Designing a minibinder for crystal protein ET79

The target is crystal protein ET79 from Lysobacter antibioticus: MSDSTSRKQSKDAARSVVVTLRNNTPFDLQLNRNTESLPHGKWDEYPPAFIRSGDKGAWKTESDELMSGTEGRVSYNILDQSHNSVSVNWDDPFQGSDADGGSVSDTNRYKLDTPGPISGNNVEMDFTLRYLG

The starting binder has 66 residues: MKKLTEEEREEVEELLDIIRDAMNEAMRVAFKALRKAGVSSSGASAFADKVWDALLDLYTEVEDLL

The two are predicted to dock like this:
Amino acid sequence: MSDSTSRKQSKDAARSVVVTLRNNTPFDLQLNRNTESLPHGKWDEYPPAFIRSGDKGAWKTESDELMSGTEGRVSYNILDQSHNSVSVNWDDPFQGSDADGGSVSDTNRYKLDTPGPISGNNVEMDFTLRYLG
Amino acid sequence: MKKLTEEEREEVEELLDIIRDAMNEAMRVAFKALRKAGVSSSGASAFADKVWDALLDLYTEVEDLL
């Protein structure tokens, strides 16, 4: 019985995800706390309350587990006086899967460009919200 | 009710910009400071939530002037 610590998980948070949302619309975005979700992982940088027109916001999560990394959703109200919204999702192991990681409430007026496949320990996902008009 | 002039609307929008920047910075700094002090991620996010609640009512009151 010499199971003396053959497997020491000598570890920091092994994985992290930085999500950036670029606001390429003429409207400000306001964080919607009601639909925020972080079922896996934990916040390392919290989402901003607002993202101004033409600006970007970013947040960071990190995993407690190697397999799943981190997974969550952040939503913003689009302050266009029409109650539209954008939702951004991320999921590690994002690797190998198509990253259809978000939606908009009105696809006639908005488009959310999502990142393609990404891999690595410290992943950066860059989303862009565009105004169609 | 009487509508604001274009210049009055610009002044209100400038105030909203100031409040938005202040909310963003206060939430970011509060979260970061609590994490550095050893507060759990969930505890720090709950405090950011309190900052959100305290300032959002003010923001909404200013926004209603538009």
């Amino acid at each position: 019985m010499s199971d003396s610590t053959s497997r020491k998980q000598s570890k920091d948070a092994a994985r992290s995800v930085v999500v950036t949302l670029r606001n390429n619309t003429p409207f400000d975005l306001q964080l919607n706390r009601n639909t925020e979700s972080l079922p896996h992982g934990k916040w390392d940088e919290y989402p901003p309350a607002f993202i101004r027109s033409g600006d970007k916001g970013a947040w960071k999560t990190e995993s407690d587990e190697l397999m799943s990394g981190t997974e969550g959703r952040v939503s913003y109200n689009i302050l266009d006086q029409s109650h539209n919204s954008v939702s951004v999702n991320w999921d590690d192991p994002f690797q190998g899967s198509d990253a259809d990681g978000g939606s908009v409430s009105d696809t006639n007026r908005y488009k959310l460009d999502t990142p393609g496949p990404i891999s690595g320990n410290n992943v950066e996902m860059d989303f862009t919200l565009r105004y169609l008009g | 009710m009487k509508k604001l002039t274009e210049e009055e609307r610009e002044e209100v929008e400038e105030l909203l910009d100031i409040i938005r920047d202040a909310m963003n910075e206060a939430m970011r700094v509060a979260f970061k400071a609590l994490r550095k002090a050893g507060v759990s991620s969930s505890g720090a996010s709950a405090f950011a939530d309190k900052v959100w609640d305290a300032l959002l009512d003010l923001y909404t009151e200013v926004e209603d002037l538009l």

All structures and binding effects here are computed estimates, and none has been tested by experiment.

The first variant combines F31M and R35L in the binder's first helix with L56I in its second. F31 lies against the target's strand residues W43, D44 and E45 and the adjoining Y46, R35 sits near the like-charged target K42, and L56 grazes target Q30. What is the predicted consequence for binding? It is about unchanged, so the starting design remains the running best. M31 keeps only Y46, while L35 reaches W43 and binder K32 pairs with target E45. Binder S41 loses its hydrogen bond to the W43 backbone, and binder A48 leaves Y46. The gains and losses may cancel.

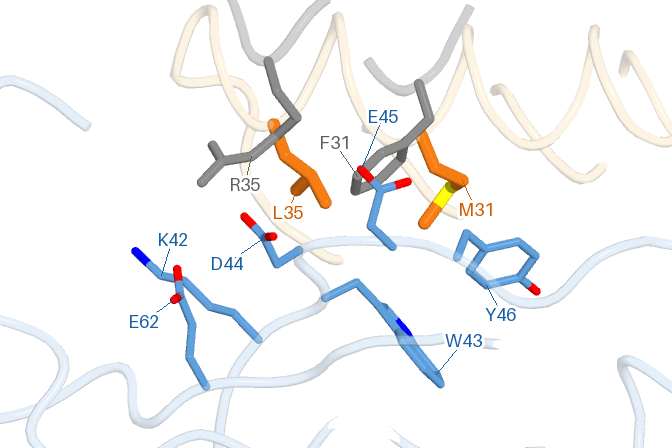
F31M and R35L are shown near target K42, W43, D44, E45 and Y46, with old side chains in gray, new ones in orange and target residues in blue. Only one of the repeated predictions is pictured each time, with dashes for its possible hydrogen bonds; the description keeps to bonds found in a majority of the models.

F31W alone enlarges the ring that rests on target W43 through Y46. True or false: this swap would cost the binder some binding? True, predicted binding falls, and the swap is dropped. The model finds no reliable placement for the binder. The double ring of tryptophan may be too bulky for this spot.

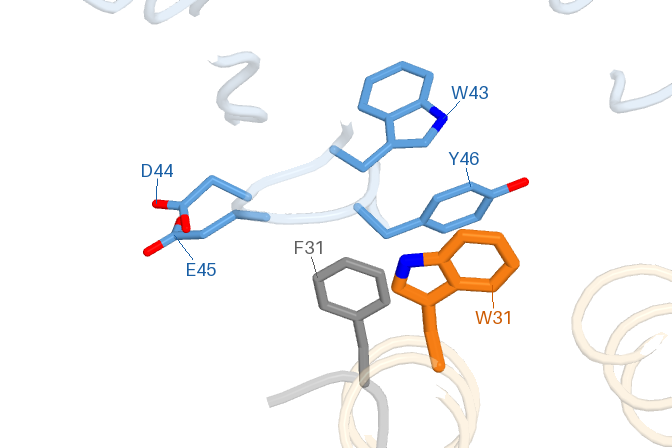
F31W is shown with target W43, D44, E45 and Y46.

Binder S45, in the second helix, rests against target Y46. Does S45Q make the binder less effective? No, it is predicted to be about equally effective, and serine stays. Glutamine hydrogen-bonds to target E36, W43 and Y46, though binder A48 loses touch with Y46. Exposed polar groups already bond with water, which may explain why the new bonds bring no clear benefit.

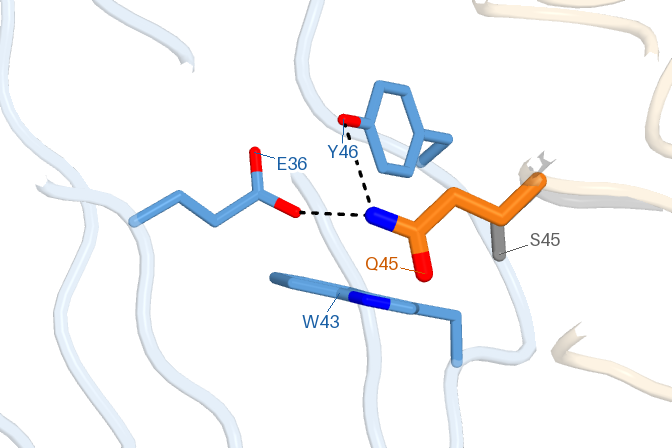
S45Q is shown with target E36, W43 and Y46.

Binder W52, also in the second helix, spreads across target Q30, L31, R33 and A49. How does W52I affect binding? Predicted binding is reduced, so tryptophan stays. No dependable bound arrangement emerges. Isoleucine is hydrophobic too, but its short, branched shape probably cannot cover this patch as a flat ring does.

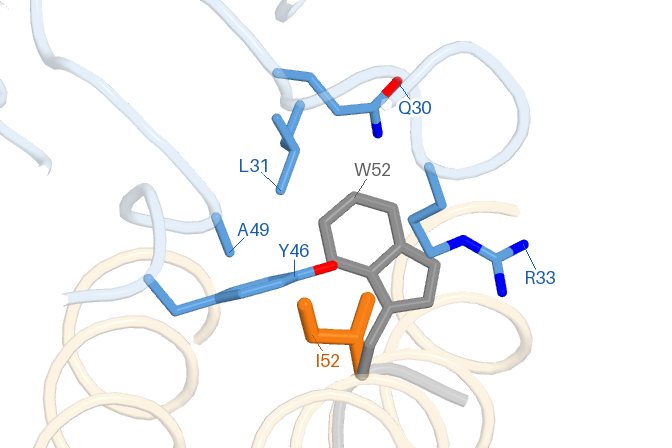
W52I is shown with target Q30, L31, R33, Y46 and A49.

Now take F31L, L56K and E63F together. Binder F31 covers target W43 through Y46, L56 brushes Q30, and E63, in the second helix, has no lasting partner. True or false: these swaps would weaken binding? True, according to the prediction, and none is kept. The binder's position becomes uncertain. Losing the ring at 31 or placing a charge at 56 could be responsible, but this variant cannot separate the swaps.

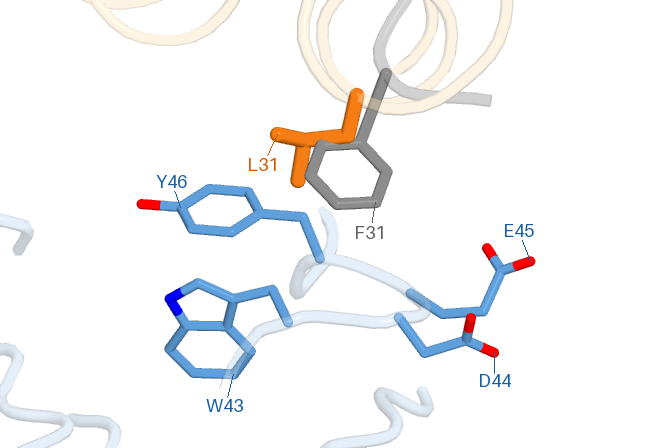
F31L is shown with target W43, D44, E45 and Y46.

Binder D49, in the second helix, lies against the target's loop residue R33 and forms a salt bridge with it. Does D49G leave the binder less effective? No, it is predicted to be more effective, and this becomes the running best. Glycine hardly touches R33, so the contacts do not explain the gain. Removing the side chain may give the arginine room to settle, although glycine usually makes a helix less stable.

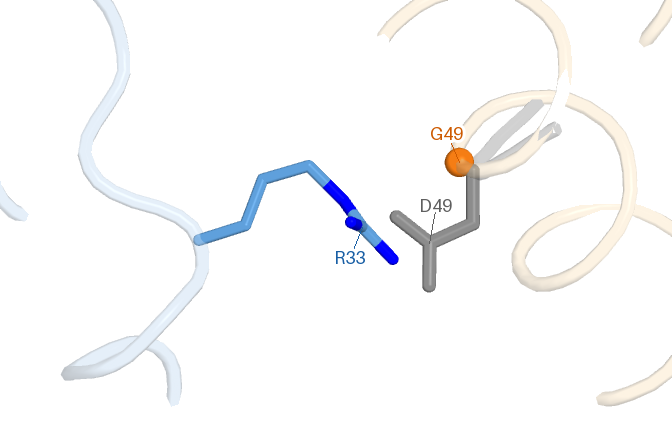
D49G is shown with target R33.

With G49 in place, S45A removes the hydroxyl from the binder serine beside target Y46. What happens to binding? The model shows little change, and the swap is not carried forward. Alanine still rests on Y46, suggesting that this contact does not need the hydroxyl.

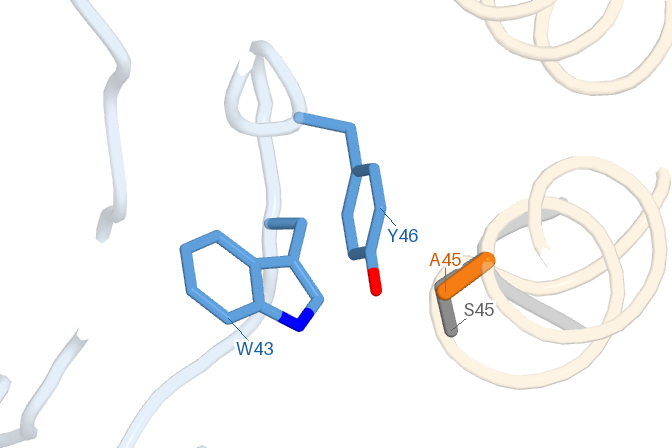
S45A is shown with target W43 and Y46.

Next come R20A, E25D and E63Y. In the binder's first helix, R20 forms a salt bridge with target D28 and leans on F50, but also lies near the positive target R52. Neither E25 nor E63 has a steady partner. True or false: this variant would lose some binding? False, it gains predicted binding and becomes the running best. A20 still touches F50, D25 makes no steady contact, and both Y63 and binder Y59 meet the target's loop residue L79. Relief of repulsion from R52 and extra hydrophobic contact may outweigh the lost bridge, even though binder D17 now sits near the like-charged D28. No single swap can be credited.

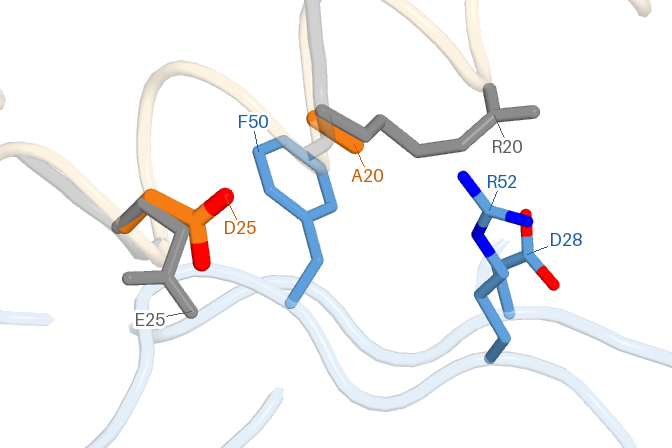
R20A and E25D are shown with target D28, F50 and R52.

D21K, N24S and F31L all alter the binder's first helix. D21 currently pairs with target R52, N24 hydrogen-bonds to the backbone of target A49 and F50 and lies against F50, and F31 covers W43, D44 and Y46. Is this variant less effective at binding? Yes, it is predicted to be much less effective, and it is discarded. The binder shifts on the target. K21 finds no partner, S24 only skims P48 and A49, and L31 retains just Y46. Binder M27 also leaves A49, and S41 loses its bond to W43. Reversing a charge while shortening a hydrogen-bonding side chain and removing a ring probably loosens the helix along its length, though each swap's share is unknown.

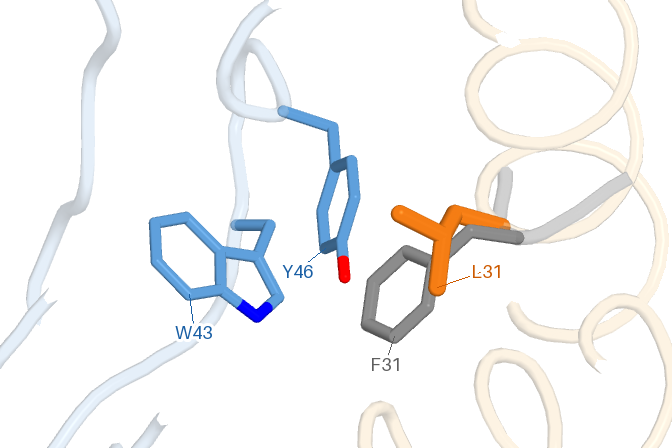
F31L is shown with target W43 and Y46, with the old binder laid onto the new pose.

S45A returns on the running best that now carries A20, D25 and Y63, where the serine still touches target Y46. What is the effect on binding here? Predicted binding is essentially unaltered, and serine is retained. Alanine makes the same contact, so either small side chain seems to fit.

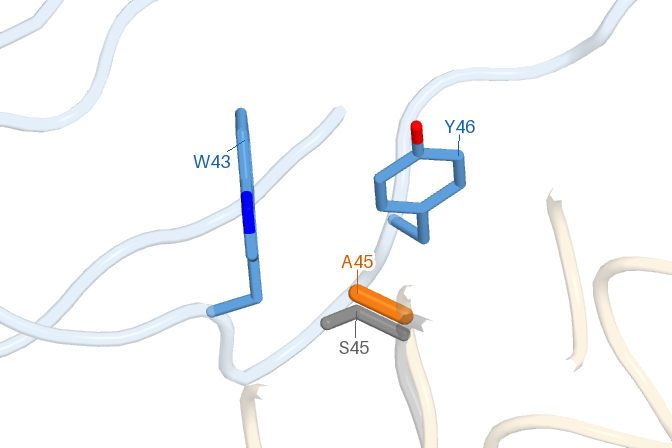
S45A is shown beside target W43 and Y46.

S41G, S45A and Y59H trim the binder's second helix. S41 touches target K42 and bonds to the W43 backbone, S45 touches Y46, and Y59 lies against F50 and L79. True or false: these swaps would cost some binding? False, predicted binding holds about level, and the running best stands. G41 only grazes W43, and H59 keeps F50 but loses L79. Meanwhile A45 touches W43 as well as Y46, binder L56 settles on target Q30, and Y63 reaches target Q81. These new contacts may make up for the losses.

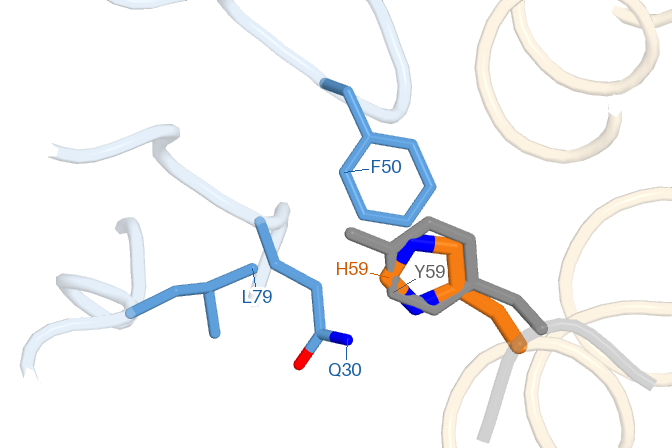
Y59H is shown with target Q30, F50 and L79.

Consider K2R, A20K and S45N. K2, in a loop at the binder's start, has no steady contact, while A20 touches target F50 and S45 touches Y46. Do these swaps make the binder less effective? Yes, the prediction is for weaker binding, and they are set aside. R2 remains unengaged. K20 forms a salt bridge with target D28 but brings positive charge back near R52. N45 trades Y46 for hydrogen bonds to target R33 and E36, while binder M27 leaves A49 and F31 leaves D44. Renewed repulsion or disturbed packing could explain the decline.

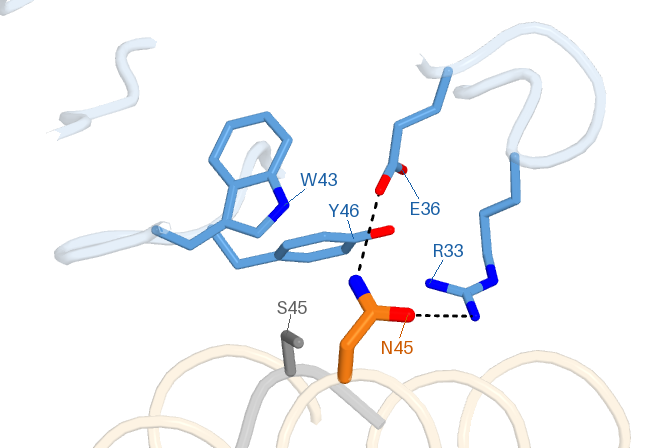
S45N is shown with target R33, E36, W43 and Y46.

D17A and W52F change both helices. Binder D17 touches target R52 and makes a backbone hydrogen bond with it, but sits near the negative D28. Binder W52 now covers target L31, R33 and A49. What follows for binding? Predicted binding is enhanced, making this the running best. A17 only brushes R52, F52 keeps the tryptophan's partners, and binder L56 rests on target Q30. Removing the acid probably eases repulsion from D28, and phenylalanine preserves the flat ring that isoleucine lacked. Either swap, or both, may supply the gain.

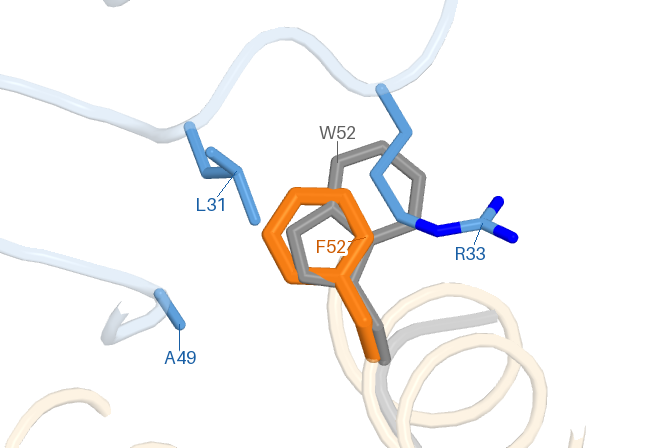
W52F is shown with target L31, R33 and A49.

In this running best, binder S45 touches both W43 and Y46 of the target. True or false: S45A would now sacrifice binding? False, binding is predicted to stay much the same, and serine remains. Alanine keeps both neighbors, again suggesting that the hydroxyl is dispensable.

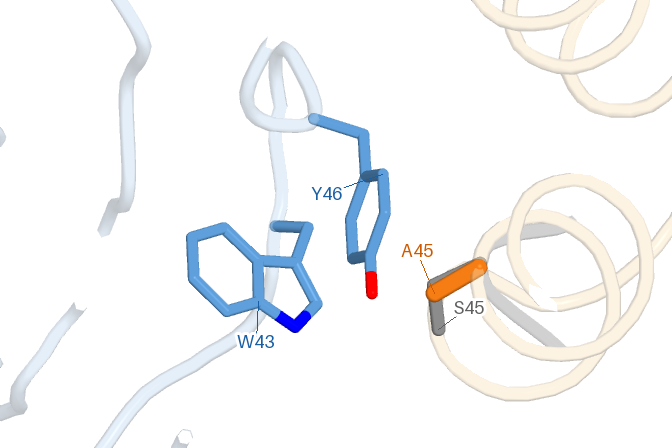
S45A is shown next to target W43 and Y46.

K50E and L58V change residues in the binder's second helix that have no steady contact with the target. Do they make it less effective? No, the model rates it about equally effective, and neither is adopted. The new side chains also stay clear of the target, which probably explains why even a charge reversal matters so little.

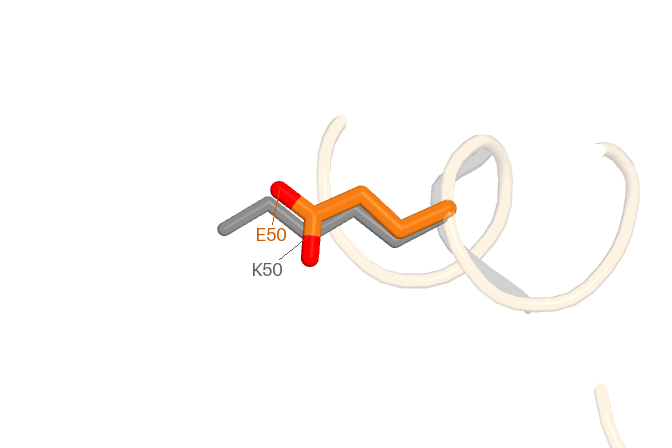
K50E is shown with no target residue close enough to draw.

Binder K32, in the first helix, likewise has no lasting partner in the running best. What does K32R do to binding? Predicted binding is about the same, so lysine stays. Arginine keeps the positive charge and finds no steady partner either.

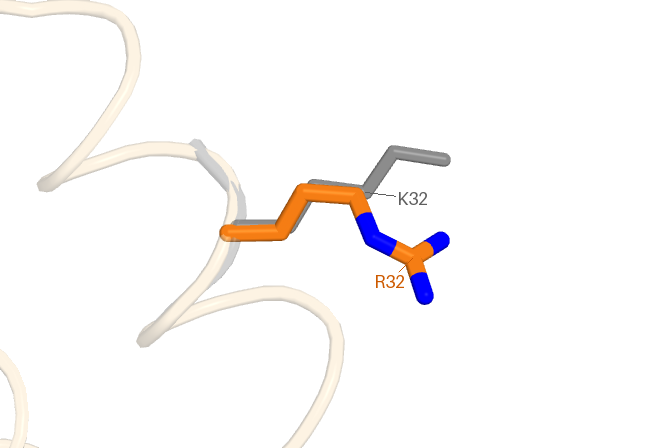
K32R is shown with no target residue near enough to draw.

The best design overall carries D17A, R20A, E25D, D49G, W52F and E63Y. Its predicted binding is far better than the start's, and its interface is modeled with confidence.

Its sequence is: MKKLTEEEREEVEELLAIIADAMNDAMRVAFKALRKAGVSSSGASAFAGKVFDALLDLYTEVYDLL

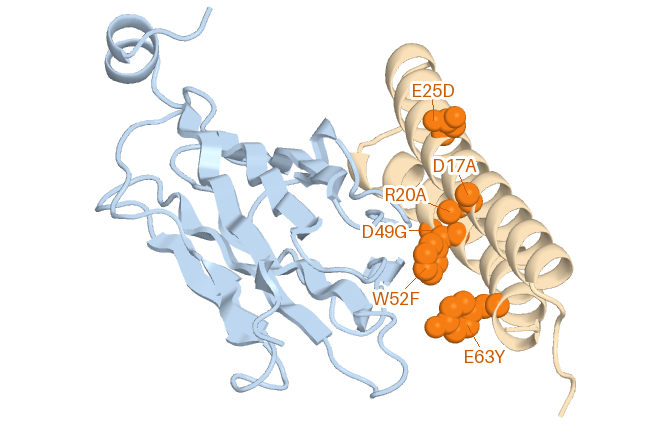
The final complex is shown with the target in pale blue, the binder in pale orange and the side chains that differ from the start as orange spheres.

For this target, the predictions favor hydrophobic cover for the aromatic residues W43, Y46 and F50. Binder M23 and M27 supply it around target A49, and Y59 bridges F50 and L79. Phenylalanine suits binder position 31, over W43, D44 and Y46. Methionine is tolerated there alongside other swaps, whereas tryptophan does worse, as do both combinations containing leucine. Position 52 favors an aromatic ring over isoleucine against target L31, R33 and A49, with L56 nearby on Q30.

The favored polar contacts are binder N24 bonding to the backbone of target A49 and F50, D21 pairing with target R52, and D53 pairing with target R33. Changing D21 and N24 together with F31 gives the largest predicted loss. Position 45 accepts serine, alanine or glutamine, and position 49 favors glycine over aspartate. Alanine at 17 and 20 features in improved combinations, probably because target D28 and R52 lie close enough that a charge attracting one can repel the other. The predictions therefore favor avoiding charge at those positions and keeping the packing intact, since an added salt bridge or hydrogen bond does not reliably help.